Designing a minibinder against a Bacillota HMA domain

A cysteine on a surface loop, the first of the pair typical of heavy-metal-associated domains, marked the binding site on this HMA domain-containing protein from Bacillota. The binder was a helical protein of 94 residues. Every structure was modelled, and whether a substitution strengthened, weakened or preserved binding was decided by computation, not measurement.

Target sequence: MEKTVTINGMKCDGCVNIVKENFEKISGVQSASVDLEKKSASVTSDREISNDELQNSLSETKFTVA

Starting binder sequence: SEKMLVDEVMKYVADKLKKAKDPKALEDKLEEQATKKILKNVTSLKSLKIVRRLLAKQVKKYPNLPKIVRDTIFLVIDTVIEEVDKRIEELENN

That cysteine, Cys12, lay beside Lys11, just ahead of a target helix bearing Gly14, Cys15, Ile18 and Glu21. A second target loop supplied Glu60, Thr61, Lys62 and Phe63. The binder laid its fourth helix across this surface, flanked by its second and third. Each design was made from the best so far, called the baseline, and all substitutions were in the binder.

The first design changed arginine 52 to isoleucine, isoleucine 81 to valine and glutamate 82 to methionine, and was predicted to bind far less avidly than the baseline. Arg52 had only grazed the target's Lys11, while Ile81 and Glu82 had rested against it, and Glu82 had formed a salt bridge with Lys62. No reliable pose emerged, and the loss could not be assigned to any one substitution.

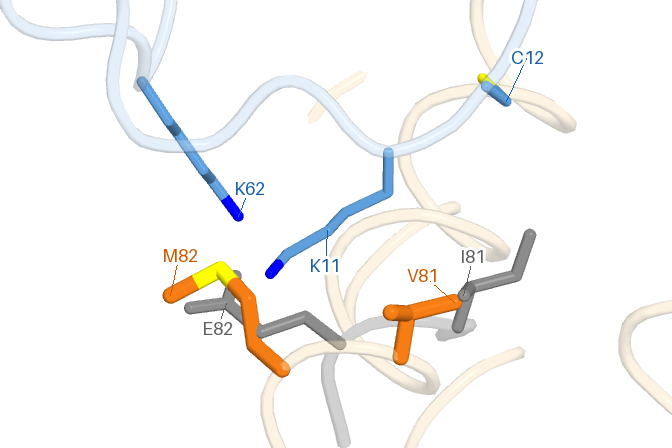
Isoleucine 81 to valine and glutamate 82 to methionine beside target Lys11, Cys12 and Lys62, with old side chains gray, new ones orange and target residues blue. In every panel, a dashed line is a polar contact in that particular model; the description keeps to bonds found in a majority of the models.

The variant with lysine 24 to glycine, lysine 67 to tyrosine and phenylalanine 74 to methionine was expected to show much weaker binding. Lys24 had hydrogen-bonded to the backbone of the target's Glu60, Lys67 had paired with Glu21, and Phe74 had covered Gly14. With these widely spaced positions altered together, the binder could not be placed with confidence.

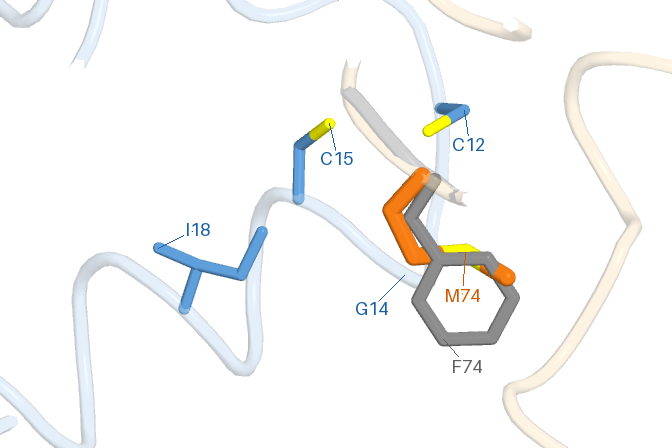
Phenylalanine 74 to methionine near target Cys12, Gly14, Cys15 and Ile18.

The computed outcome of glutamate 82 to serine was an improvement, and this became the baseline. Serine still touched the target's Lys11 but gave up the salt bridge to Lys62. That lysine also left the binder's Asp78 and paired instead with Asp28 and Glu31 on the second helix. Removing one acid apparently let the flexible lysine settle among better partners, so a lost salt bridge need not be a net cost.

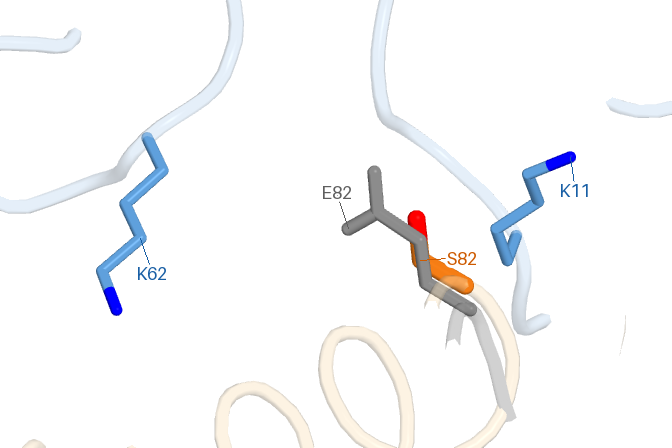
Glutamate 82 to serine with target Lys11 and Lys62.

Glutamate 27 to proline, leucine 75 to phenylalanine and aspartate 78 to glutamate gave a variant predicted to bind far worse, and it was dropped. Glu27 had merely brushed the target's Glu60, but Leu75 had nestled against Ile18, Thr61 and Phe63, and Asp78 had hydrogen-bonded to the backbone of Lys11 and Cys12. No dependable complex resulted. Either a proline within a helix or larger side chains at close-fitting positions could have been responsible.

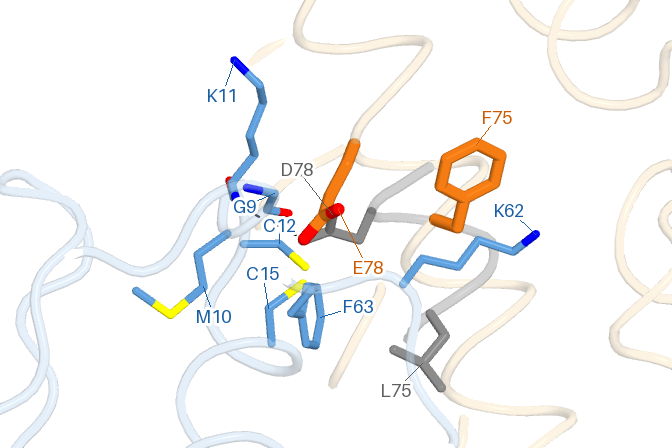
Aspartate 78 to glutamate and leucine 75 to phenylalanine near target Gly9 to Cys12, Cys15, Lys62 and Phe63.

With aspartate 78 to threonine, the binder was expected to hold the target about as avidly as the baseline, which stayed in place. Threonine hydrogen-bonded to the target backbone at Gly9 and Lys11, rather than Lys11 and Cys12, and kept contact with Cys15 and Phe63 but not Met10. The binder's Val59 shifted from Cys12 to Asp13. A small polar group seemed sufficient here, even without a charge.

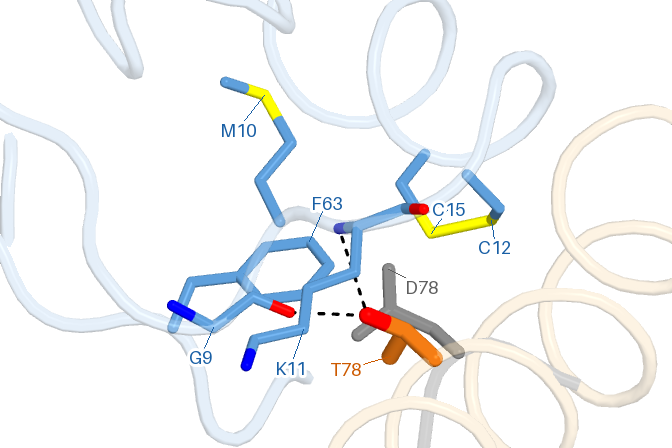
Aspartate 78 to threonine with target Gly9 to Cys12, Cys15 and Phe63.

The glutamate 31 to aspartate variant showed predicted binding on par with the baseline and was not adopted. The shorter acid kept the salt bridge to the target's Lys62, presumably because a long, mobile lysine could accommodate the difference in reach.

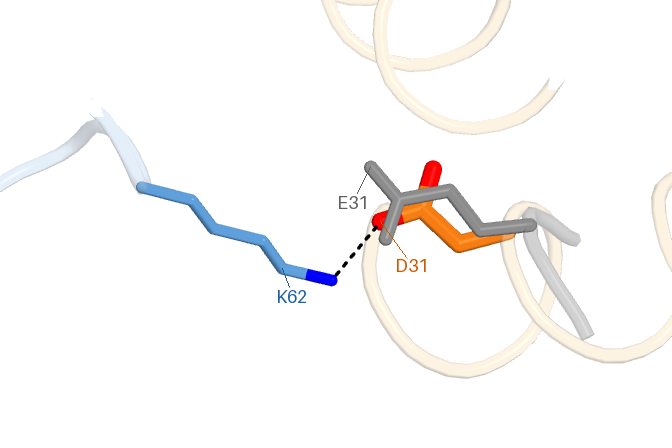
Glutamate 31 to aspartate with target Lys62.

For glutamate 31 to aspartate, aspartate 78 to glutamate and aspartate 85 to glycine together, the computed outcome was a large loss. The model found no convincing pose. Since the first substitution had been neutral alone, suspicion fell on the other two. Glu78 may have been too long for the target's cysteine loop, while Gly85 removed the acid that paired with Lys11 and may have loosened the helix.

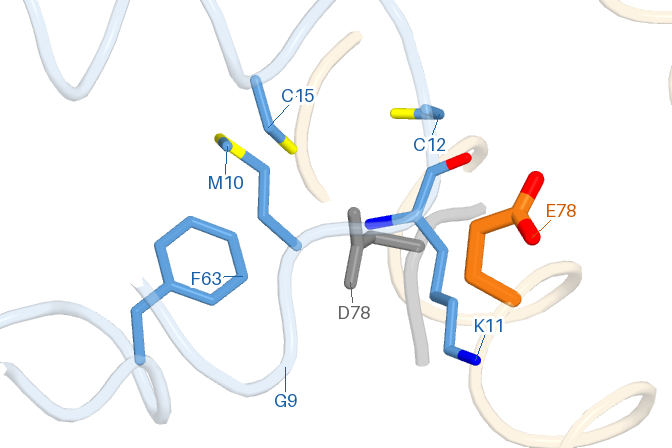
Aspartate 78 to glutamate, laid onto the earlier pose, near target Gly9 to Cys12, Cys15 and Phe63.

Leucine 75 to tyrosine was predicted to bind worse and was set aside. Tyrosine kept contact with the target's Ile18 and Thr61 and reached Cys15, but lost Phe63. Elsewhere, the binder's Phe74 met Ile18, while Lys24 no longer lay against Glu60, nor Val59 against Gly14. The bulkier, more polar ring probably fitted this largely hydrophobic patch poorly and nudged the binder aside.

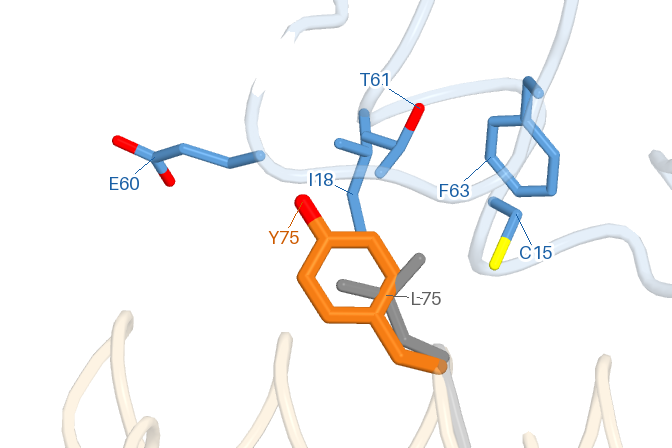
Leucine 75 to tyrosine with target Cys15, Ile18, Glu60, Thr61 and Phe63.

The binder with valine 59 to alanine, aspartate 78 to arginine and isoleucine 81 to leucine was expected to bind far less avidly. Val59 had leaned on the target's Cys12 and Gly14, Asp78 on the cysteine loop, and Ile81 on Lys11. The variant had no trustworthy placement. A long, positive arginine near Lys11 and Lys62 was a plausible cause, although it was not tested alone.

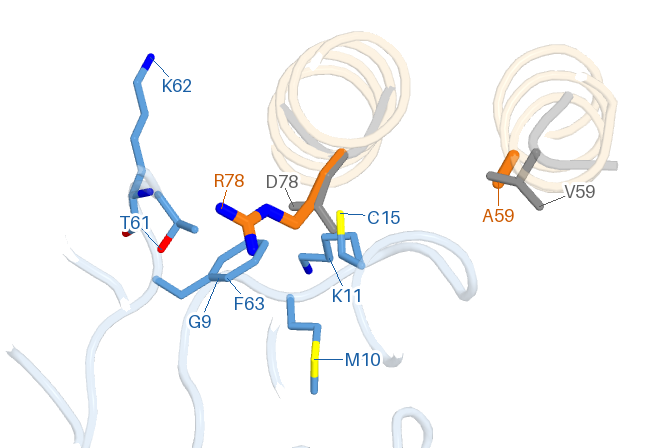
Aspartate 78 to arginine and valine 59 to alanine, laid onto the earlier pose, near target Lys11, Cys15, Lys62 and Phe63.

The arginine 52 to tryptophan variant was predicted to show much weaker binding. Arginine had scarcely reached the target's Lys11, and tryptophan made no lasting contact. Yet the binder lost the Lys24 hydrogen bond to Glu60, the Asp28 bridge to Lys62 and the Val59 contact with Cys12, while Arg70 gained Glu21 and Thr79 gained Lys62. This suggested a shifted pose, but the local contacts did not explain why.

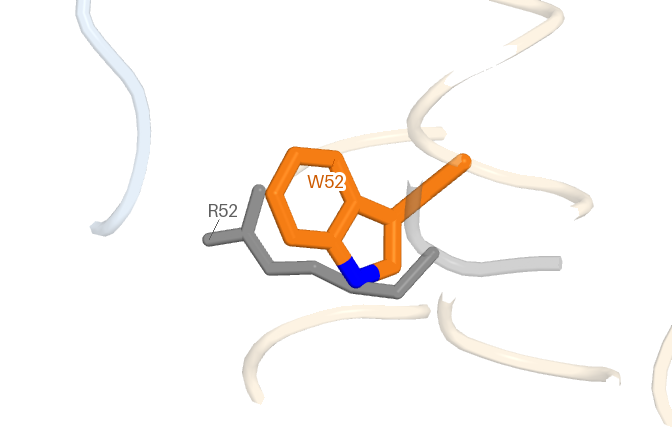
Arginine 52 to tryptophan, with the old binder laid onto the new pose and no target residue close enough to draw.

The modelled outcome of phenylalanine 74 to leucine was a loss. Leucine still touched the target's Gly14 and even added Ile18, so an extra contact did not guarantee a better fit. Glycine leaves a flat opening on a helix, which an aromatic ring probably covered better than a branched side chain did.

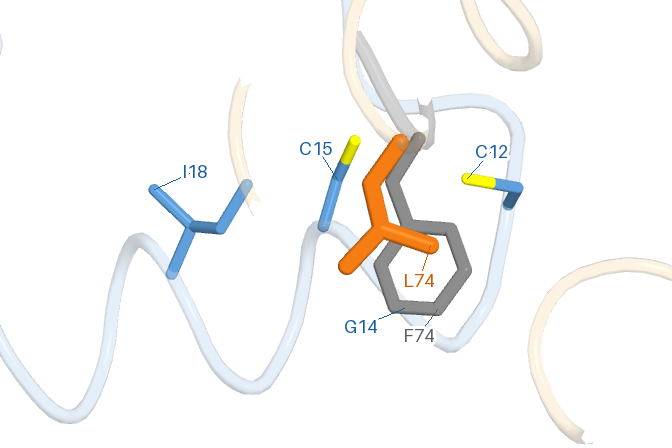
Phenylalanine 74 to leucine near target Cys12, Gly14, Cys15 and Ile18.

Leucine 75 to alanine was discarded as well, with far worse predicted binding. No credible pose remained once the side chain that spanned the target's Ile18, Thr61 and Phe63 was cut to a methyl group. Together with the tyrosine result, this implied that the patch needed filling by a nonpolar group of about leucine's size.

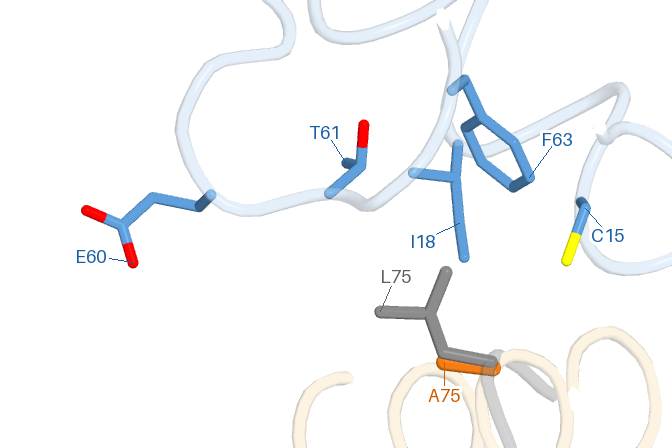
Leucine 75 to alanine near target Cys15, Ile18, Glu60, Thr61 and Phe63.

With lysine 67 to isoleucine, the binder was expected to bind less avidly than the baseline. The salt bridge to the target's Glu21 disappeared, isoleucine found no stable partner, and the binder's Val59 slipped off Gly14. This charged edge of the site seemed to offer little to a hydrophobic residue.

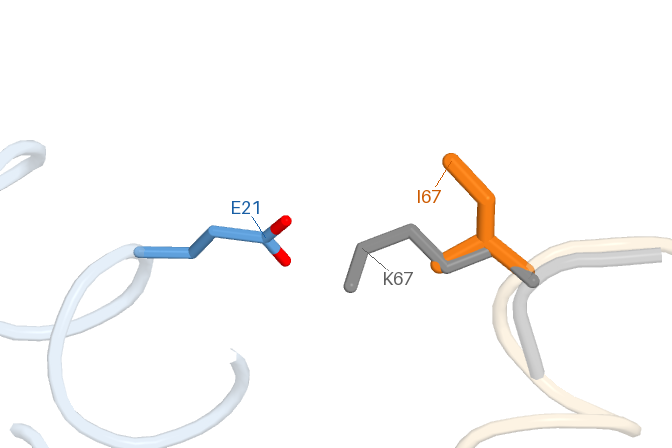
Lysine 67 to isoleucine with target Glu21.

The aspartate 78 to asparagine variant showed stronger predicted binding and became the baseline. Asparagine kept the hydrogen bonds to the target backbone at Lys11 and Cys12, added Gly9, and stayed against Cys15 and Phe63. An amide can donate hydrogen bonds as well as accept them, and costs less to bury than a carboxylate. It plausibly combined the backbone contacts that aspartate and threonine had each made only in part.

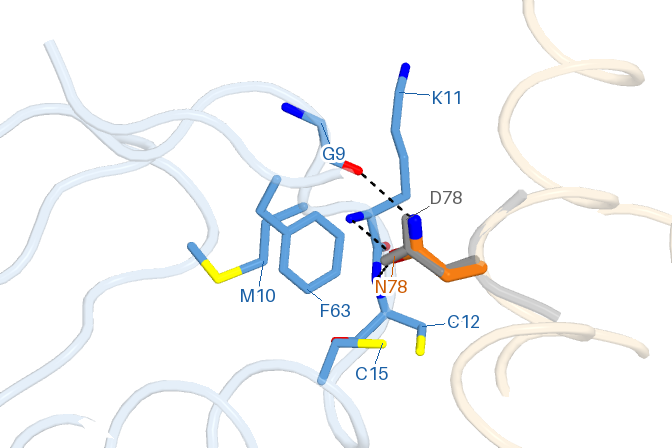
Aspartate 78 to asparagine with target Gly9 to Cys12, Cys15 and Phe63.

The computed outcome of phenylalanine 74 to tyrosine was essentially no change, so phenylalanine stayed. Tyrosine lay over the target's Gly14 as before, and its hydroxyl gained no partner. Set against the leucine result, this supported the idea that the flat ring was what mattered.

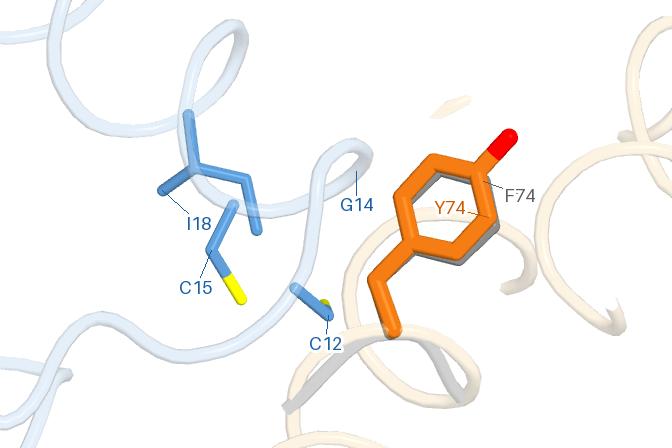
Phenylalanine 74 to tyrosine near target Cys12, Gly14, Cys15 and Ile18.

Lysine 37 to alanine, lysine 57 to alanine and proline 63 to alanine gave a variant predicted to bind better, and it was kept. These binder positions, in the second helix, the third helix and a loop, had no persistent target contact before or after. Elsewhere, Arg70 gained a salt bridge to the target's Glu21, and Asn78 stopped pressing on Cys12 while keeping its hydrogen bond. An indirect effect on the binder's shape or charge was possible, but no single substitution could be credited.

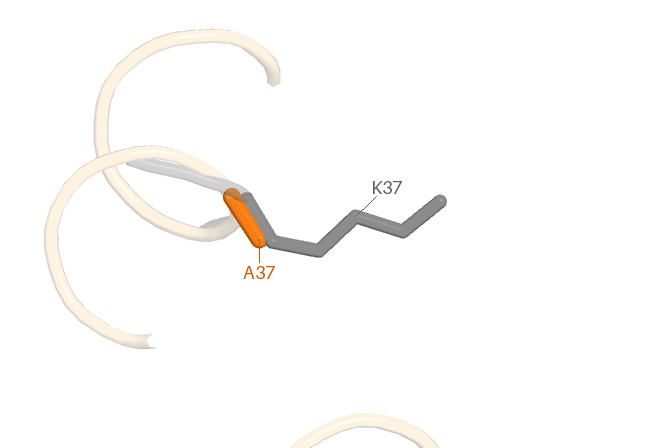
Lysine 37 to alanine, with no target residue close enough to draw.

That design was the best overall, with a confidently modelled interface and far better predicted binding than the start. It carried Ser82, Asn78, Ala37, Ala57 and Ala63.

Final binder sequence: SEKMLVDEVMKYVADKLKKAKDPKALEDKLEEQATKAILKNVTSLKSLKIVRRLLAAQVKKYANLPKIVRDTIFLVINTVISEVDKRIEELENN

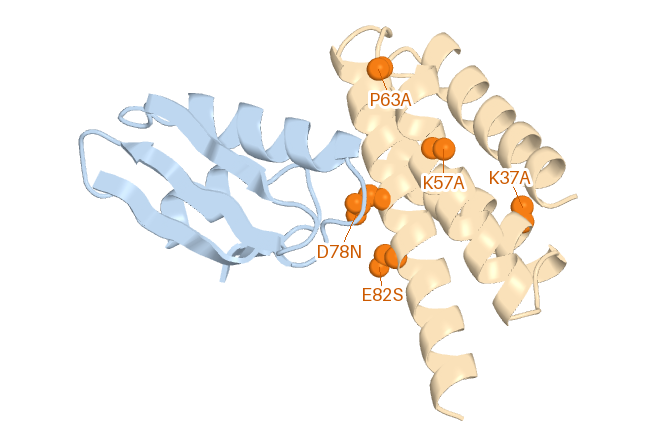
The final complex, with the target pale blue, the binder pale orange and side chains that differ from the start shown as orange spheres.

The predictions favored an interface centered on the binder's fourth helix. Position 78 called for a compact polar residue, preferably asparagine, to hydrogen-bond with the target backbone from Gly9 to Cys12. Position 75 suited leucine against Ile18, Thr61 and Phe63, and position 74 an aromatic ring over Gly14. Around this core, the preferred binder offered Lys67 and Arg70 to the target's Glu21, Asp85 to Lys11, and acids at 28 and 31 to Lys62, with serine rather than a competing glutamate at 82. The predictions argued against alanine or tyrosine at 75, leucine at 74, isoleucine at 67 and tryptophan at 52. Long side chains at 78 also looked unfavorable, though they were only tested alongside other substitutions.